Side-chain changes in a nanobody designed against polygalacturonase

The target is a polygalacturonase from Pentapetalae.

Target sequence: MQGGSGSASNIKFIDIEMHRVRNPIIIDQNYCTDRQNPCKEQGSAVQVKDVLYHNITGTSTSDVAIRFDCSKSFACEGFVLRGVDLRRSKGDAAAEAFCDNVKFTGINGHVSPMCPH

Starting nanobody, numbered sequentially like the target rather than by an antibody scheme: QVQLQESGGGLVQTGGSLRLSCKASGRISSVDMVAWSRQAPGKQREFVASISTKEDDEYYSGSVKGRFTVSRDNAKETVYLQMNDLKPEDSAVYYCAAPNGDFFILFLETFDYWGRGTQVTVSS

Modelled complex:
Amino acid sequence: MQGGSGSASNIKFIDIEMHRVRNPIIIDQNYCTDRQNPCKEQGSAVQVKDVLYHNITGTSTSDVAIRFDCSKSFACEGFVLRGVDLRRSKGDAAAEAFCDNVKFTGINGHVSPMCPH
Amino acid sequence: QVQLQESGGGLVQTGGSLRLSCKASGRISSVDMVAWSRQAPGKQREFVASISTKEDDEYYSGSVKGRFTVSRDNAKETVYLQMNDLKPEDSAVYYCAAPNGDFFILFLETFDYWGRGTQVTVSS
Repeated sequence: MQGGSGSASNIKFIDIEMHRVRNPIIIDQNYCTDRQNPCKEQGSAVQVKDVLYHNITGTSTSDVAIRFDCSKSFACEGFVLRGVDLRRSKGDAAAEAFCDNVKFTGINGHVSPMCPH
Repeated sequence: QVQLQESGGGLVQTGGSLRLSCKASGRISSVDMVAWSRQAPGKQREFVASISTKEDDEYYSGSVKGRFTVSRDNAKETVYLQMNDLKPEDSAVYYCAAPNGDFFILFLETFDYWGRGTQVTVSS
């Protein structure tokens, strides 16, 4: 979710199967929506907090199956991953995670792919 | 701007099938996704299934996986929900919805366009 101001909180994704999905798990607060202007960090980006991903399985058509690209100004806080198993739909390489400015309050059970740090 | 209209609900026996339609005014490709949700009396609205309008991305609630299939026909500006092996627990008003611009996949509160709903009743 990108653009405008406000917040999104207490979001739960529970028991979801994804079939050949381009972006299975994505929060992107830094997306540039106007290619005619330079990209900049938005001070009014939507704050995203208290998000649960529980029992999320399936396949991704993109190499990066988990992307938390959160704003420096309004970091994504209160994130929980509980049982996440996302794989690439084809090819031999494992799915990847990109994680920036996200704070987890829980990572439980099997979680693949994992944030690199 | 898009308007959505559901059809195809009705009364069916346990184990039966129904196909719901969600017809868009204008082009369905003007939105990035169409989602099906449902709400039974006294319960919170819940996600059922969704499909992207330009890709092969399909999402299903675990409660309906293997029984329901979402599909689209862009020439008819319509998204379908094929519901097989229906159970009494599937009884609800079914809505289709779509975002306007940015959205979180499966977070229906970010969806701006909603249909009026169609009642599905599964008798035991």

All structures and effects on binding were predicted by computation, and none was measured.

1. The changes E55D and T110N together were predicted to destabilize the complex greatly. In the starting nanobody, E55 in CDR2 packed against target R22 and formed a salt bridge with it, while T110 in CDR3 only grazed target M1. Aspartate keeps the charge of glutamate but is one methylene shorter, so it may have reached the arginine less easily. However, the variant could not be placed reliably on the target, and the two effects could not be separated. The starting design remained the parent sequence.

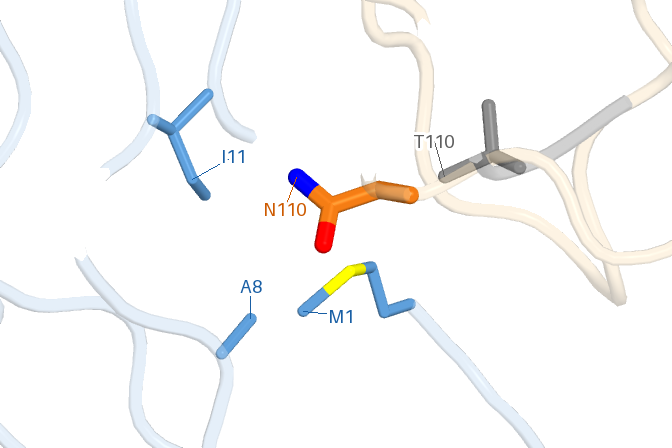
Close-up of T110N near target M1, A8 and I11, with the old side chain in gray, the new one in orange and target residues in blue. The close-ups each come from a single predicted structure, whose polar contacts are dashed; only those that persist from model to model count as bonds in the text.

2. With D57A and F103N, predicted binding was improved. D57 in CDR2 had packed against target V21 and R22 and hydrogen-bonded to the R22 backbone. Alanine kept only the contact with V21, a suitable partner for a small nonpolar side chain. Meanwhile, nanobody D56 and E58 gained salt bridges with target R20, suggesting that the loop had settled differently against the target. Position 103 in CDR3 made no persistent contact as either residue. Neither change could be credited alone, and both entered the parent sequence.

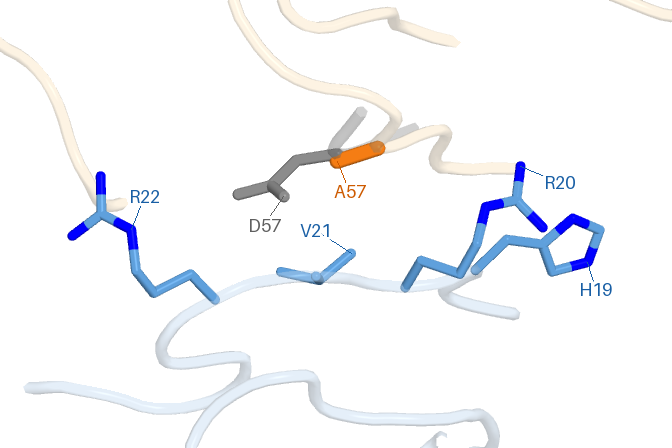
Close-up of D57A with target H19, R20, V21 and R22.

3. D56S left predicted binding essentially unchanged. D56 had engaged target R20 through packing, a salt bridge and a backbone hydrogen bond, whereas the small, neutral serine kept only the packing. The salt bridge between framework K65 and target E17 also disappeared. These polar interactions apparently contributed little net stability here, perhaps because exposed charged groups are almost as well satisfied by water. The parent sequence retained D56.

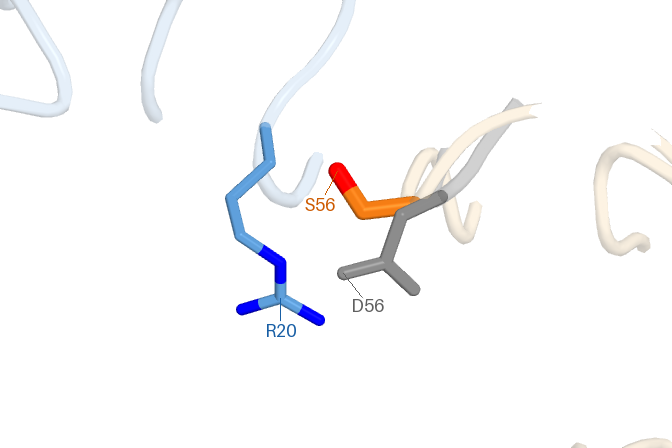
Close-up of D56S with target R20.

4. The variant carrying Y59N and F104M was strongly disfavored by the calculation. Y59 in CDR2 had packed against target M18 and V21, a nonpolar surface that the shorter, polar asparagine would cover poorly. F104 in CDR3 had lain against target M1, I11, I27 and V48 in the starting design, but in the parent sequence it only brushed R22. Loss of the tyrosine was therefore the likelier cause, although the variant gave no dependable binding geometry in which to check this. Neither change was kept.

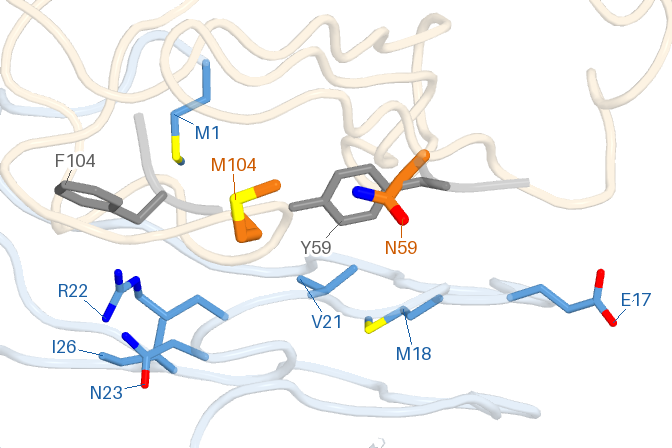
Close-up of Y59N and F104M with target M1, E17, M18, V21, R22, N23 and I26.

5. Pairing Y59N with D102G gave a variant predicted to bind much more weakly. D102 in CDR3 had no lasting contact with the target in the parent sequence, though glycine could have made the loop more flexible. Y59N again removed the ring that covered target M18 and V21, and again the position of the nanobody was uncertain. The change shared by variants 4 and 5 pointed to a need for that ring, without isolating its contribution. The parent sequence stayed as it was.

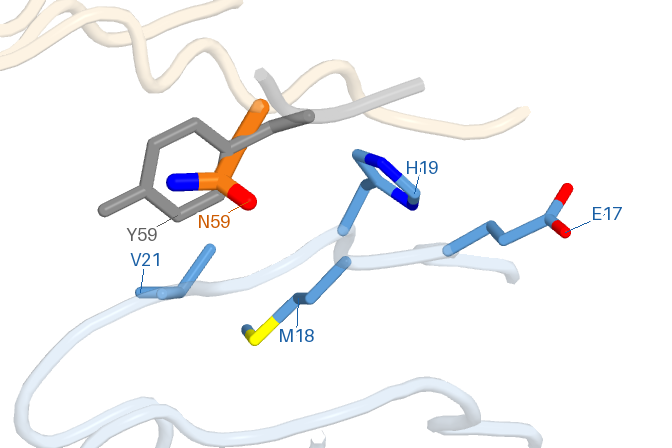
Close-up of Y59N with target E17, M18, H19 and V21.

6. The single change L106F was predicted to stabilize the complex. Leucine at this CDR3 position had made only marginal contact with target F13 in the parent sequence. Phenylalanine packed against F13, I16 and M18, which form a hydrophobic patch on the target's strands. Its larger, flat ring probably filled space that leucine had left open and shielded more nonpolar surface from water. Because nothing else was altered, the gain could be assigned to F106, which joined the parent sequence.

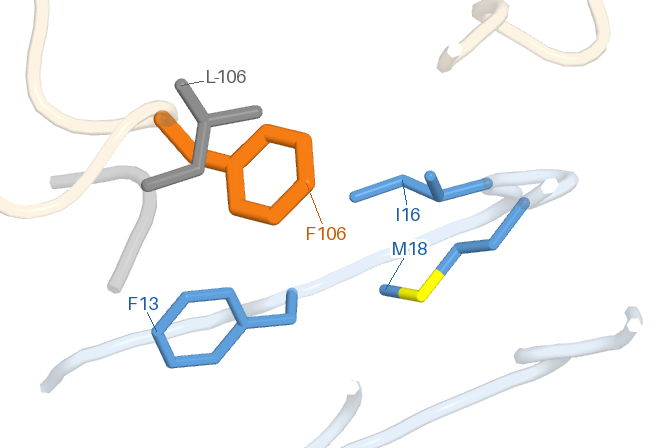
Close-up of L106F with target F13, I16 and M18.

7. Together, K54D and I105P were computed to be favorable. Neither position 54 in CDR2 nor position 105 in CDR3 held a steady contact with the target, before or after. Elsewhere, framework F47 gained packing against target I16, and nanobody D56 lost its salt bridge with target R20. Proline restricts the backbone and may have helped to position the adjacent F106, while K54D made CDR2 more negative near an arginine-bearing target loop. These explanations were tentative, since neither change was examined alone. Both were carried into the parent sequence.

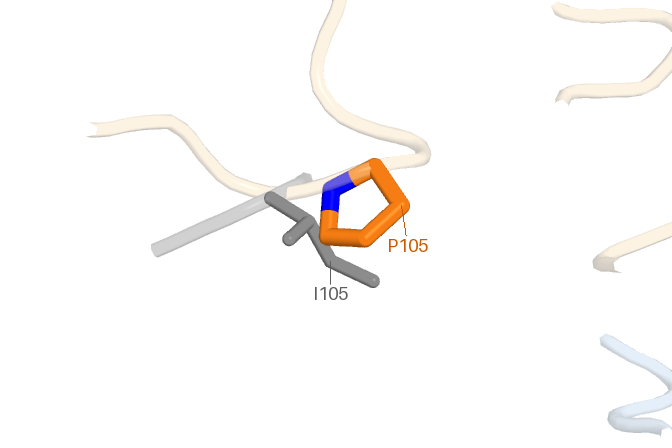
Close-up of I105P, with no target residue near enough to be drawn.

8. Predicted binding was sharply reduced by E55D combined with T110Y. In the parent sequence, neither E55 nor T110 was in regular contact with the target. The new D55 just reached target R22 and the bulky Y110 just reached target M1, while the backbone hydrogen bond from nanobody D56 to target R20 was lost. Glancing contacts at the edge evidently did not compensate for what may have been a disturbance of CDR2. Both changes were discarded.

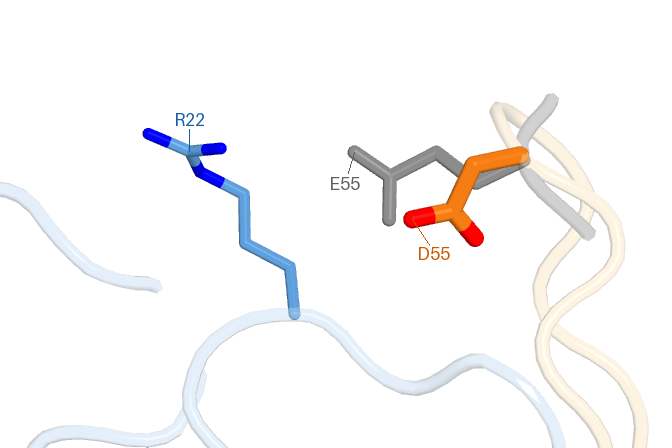
Close-up of E55D with target R22, showing the old binder superimposed on the new pose.

9. S52T was disfavored by the calculation. Neither serine nor threonine at this CDR2 position made a persistent contact with the target, so the contacts did not explain the result. Threonine adds a methyl group on the β-carbon, which might have crowded neighboring nanobody residues or altered the local backbone preference. The parent sequence kept S52.

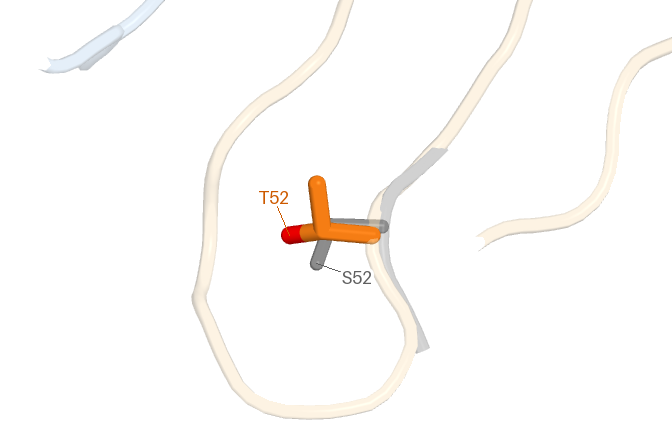
Close-up of S52T, with no target residue within drawing range.

10. On its own, E55D was predicted to destabilize the complex. Position 55 had no stable target contact in either form. Nanobody E58 gained packing against target H19, but the D56 backbone hydrogen bond to target R20 disappeared, as it had in variant 8. Since the charge was conserved, the shorter side chain presumably acted through the shape of CDR2. The penalty was smaller than in variant 8, suggesting that T110Y had added a cost there. E55 was retained.

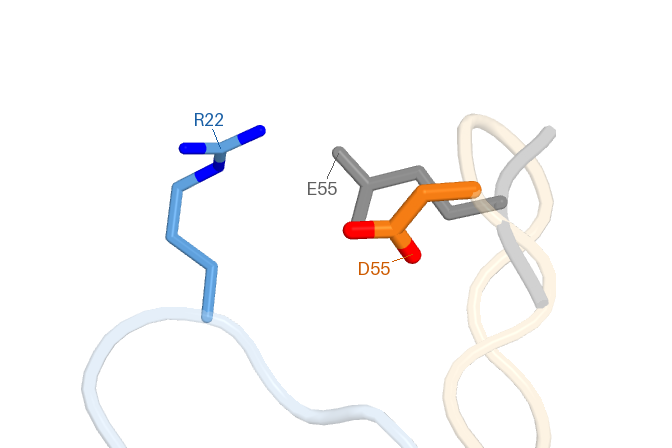
Close-up of E55D with target R22.

11. The combination of D56E and F106R was computed to be highly unfavorable. D56 had supplied the backbone hydrogen bond to target R20, and F106 had covered target F13, I16 and M18. Glutamate lengthened the first side chain without changing its charge, whereas arginine would have brought a strongly hydrated, charged group to a hydrophobic patch. That mismatch seemed the more serious one, but no reliable arrangement of the complex emerged and D56E could not be cleared. Neither change was adopted.

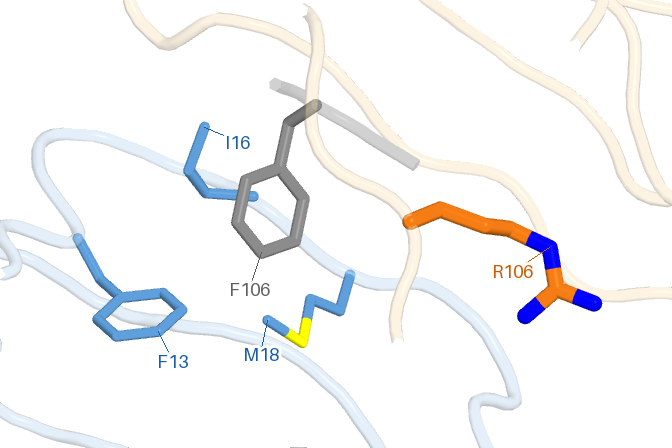
Close-up of F106R with target F13, I16 and M18, showing the variant superimposed on the earlier design's pose.

12. The F106M variant was predicted to bind far more weakly. Methionine still packed against target I16 but lost the contacts that phenylalanine had made with F13 and M18. Hydrophobicity alone thus appeared insufficient, because both leucine and methionine fared worse than phenylalanine here. A broad, rigid ring probably spans the patch in a way that these aliphatic side chains cannot. F106 stayed in the parent sequence.

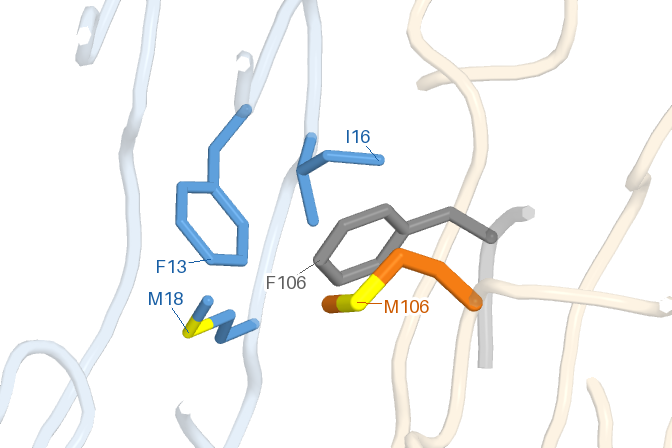
Close-up of F106M with target F13, I16 and M18.

13. When S52T was combined with T110Y, predicted binding was greatly reduced. Neither position engaged the target consistently in the parent sequence or the variant, yet the backbone hydrogen bond between nanobody D56 and target R20 was lost. The penalty exceeded that of S52T alone. As in variant 8, adding T110Y had worsened an already unfavorable change, possibly because the large ring displaced nearby loop residues. The parent sequence was not altered.

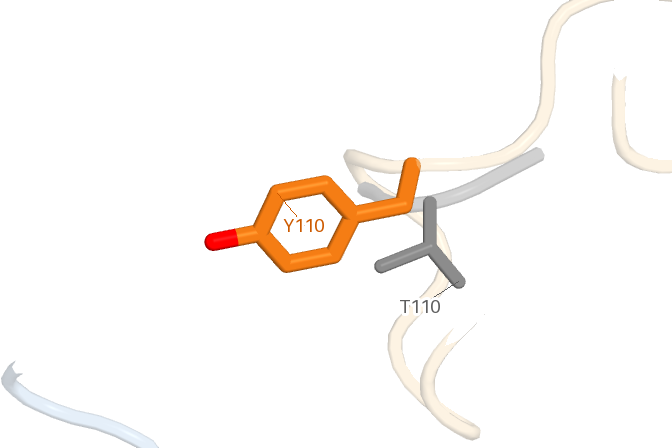
Close-up of T110Y with the old binder superimposed on the new pose and no target residue near enough to be drawn.

14. D56Q with A57P was predicted to destabilize the complex severely. The original residues lay side by side against the target loop, with the D56 backbone hydrogen-bonded to R20 and A57 packed against V21. Proline lacks an amide hydrogen and permits only a narrow range of backbone angles, so it may have distorted this closely fitted stretch of CDR2. The variant's placement was too uncertain to show which contacts survived, and both changes were dropped.

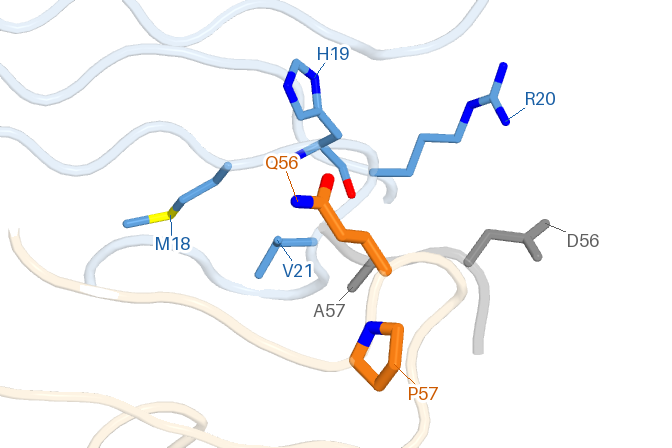
Close-up of D56Q and A57P with target M18, H19, R20 and V21.

15. D56Q alone was computed to be unfavorable. Glutamine made only light contact with target H19 and R20, and the backbone hydrogen bond to R20 was gone. Loss of that bond or of the charge was not a full explanation, since serine had lost both without penalty in an earlier parent sequence. The longer side chain may have fitted the loop less well. The milder outcome relative to variant 14 implied that A57P had carried its own cost. D56 was kept.

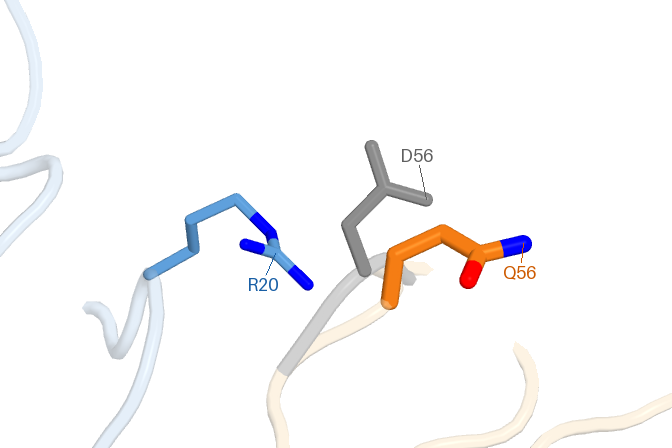
Close-up of D56Q with target R20.

16. The calculation strongly disfavored Y59E together with F107W. Y59 had packed against target M18 and V21, and F107 in CDR3 against target I11 and F13. Glutamate would have placed a charge on nonpolar surface, while tryptophan, though aromatic, may have been too large for the space beside F106. No trustworthy model of the bound variant was obtained, so either change could have been responsible. Both were set aside.

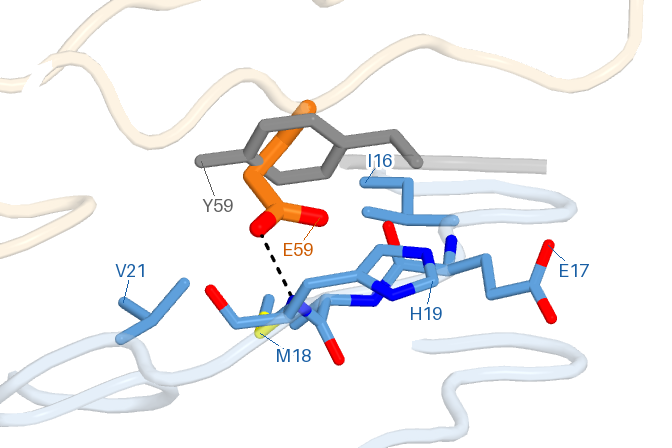
Close-up of Y59E with target I16, E17, M18, H19 and V21.

17. The variant with D56Y and Y59F was predicted to bind more weakly. Y56 preserved the backbone hydrogen bond to target R20 and added packing against that residue, and F59 still packed against target M18 and V21. The contacts therefore did not account for the decline, which could have come from extra bulk at 56 or the missing hydroxyl at 59. The loss was smaller than in the variants carrying Y59N or Y59E, consistent with a preference for an aromatic ring. The parent sequence was retained.

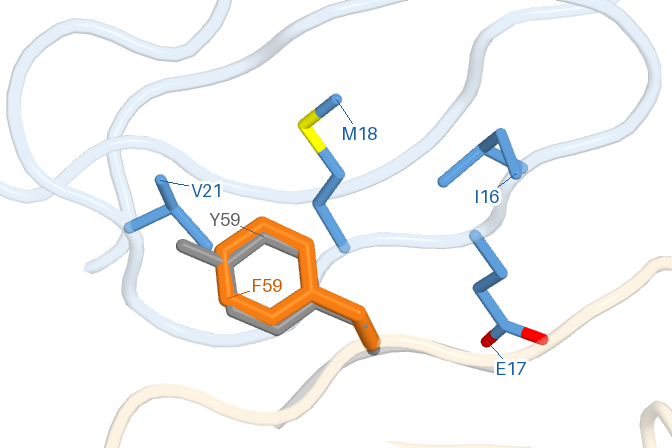
Close-up of Y59F with target I16, E17, M18 and V21.

18. With E58I and F107L, predicted binding was reduced. Isoleucine at 58 in CDR2 kept the backbone-to-backbone hydrogen bond with target H19, which requires no particular side chain, but could not form the salt bridge with target R20. Leucine at 107 still packed against target F13 but no longer reached I11. Each change removed an interaction, and their shares of the penalty could not be distinguished. Neither was carried forward.

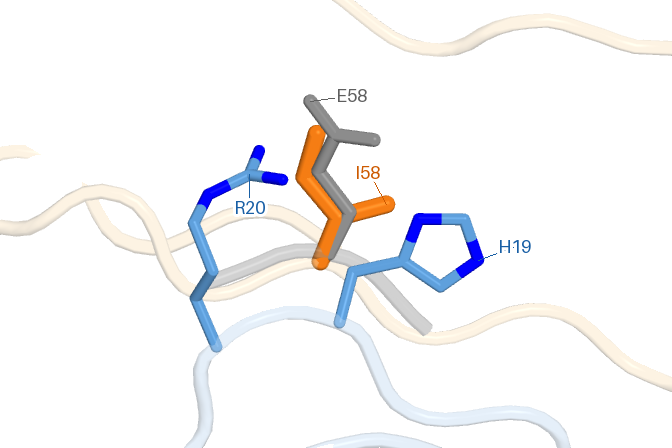
Close-up of E58I with target H19 and R20.

The best design overall was variant 7, which carried K54D, D57A, F103N, I105P and L106F. It was predicted to bind much more tightly than the starting nanobody, although confidence in its modelled interface was only moderate.

Final sequence: QVQLQESGGGLVQTGGSLRLSCKASGRISSVDMVAWSRQAPGKQREFVASISTDEDAEYYSGSVKGRFTVSRDNAKETVYLQMNDLKPEDSAVYYCAAPNGDNFPFFLETFDYWGRGTQVTVSS

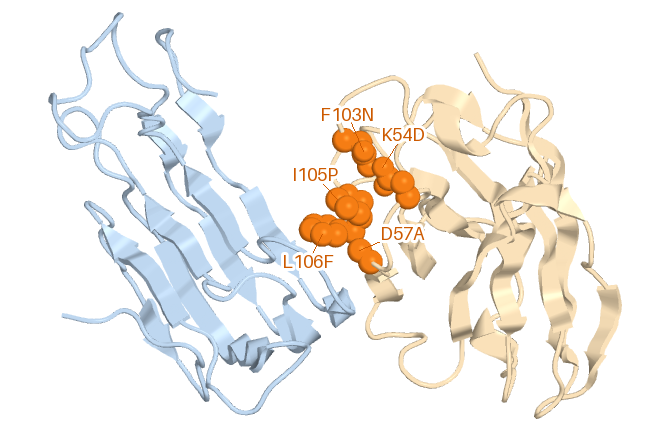
The whole final complex, with the target in pale blue, the nanobody in pale orange and the side chains that differ from the start as orange spheres.

The predictions favored a binder that covered the target's hydrophobic strand surface with aromatic rings. The clearest preference was for phenylalanine at nanobody position 106, spanning target F13, I16 and M18. Beside it, F107 covered target I11 and F13, Y59 covered M18 and V21, and framework F47 lay against I16. The small A57 sat against target V21. The preferences at 57, 59 and 107 were less certain, since they came from paired changes.

Along this surface, the modelled interface was aligned by backbone hydrogen bonds from nanobody E58, Y60 and G62 to target H19, E17 and D15, respectively, and from D56 to R20. Y60 also packed against target H19, and K65 against E17. The calculations favored keeping the acidic E58 opposite target R20 and a short side chain, aspartate or serine, at 56. They also favored retaining S52, E55 and T110 and adopting D54, N103 and P105, although none of these held a steady contact in the final complex.

The predictions argued against aliphatic replacements for F106, and against even the conservative changes S52T and E55D. On the evidence of paired changes, they also discouraged a charge at 106, asparagine or glutamate at 59, proline at 57 and a bulky ring at 110.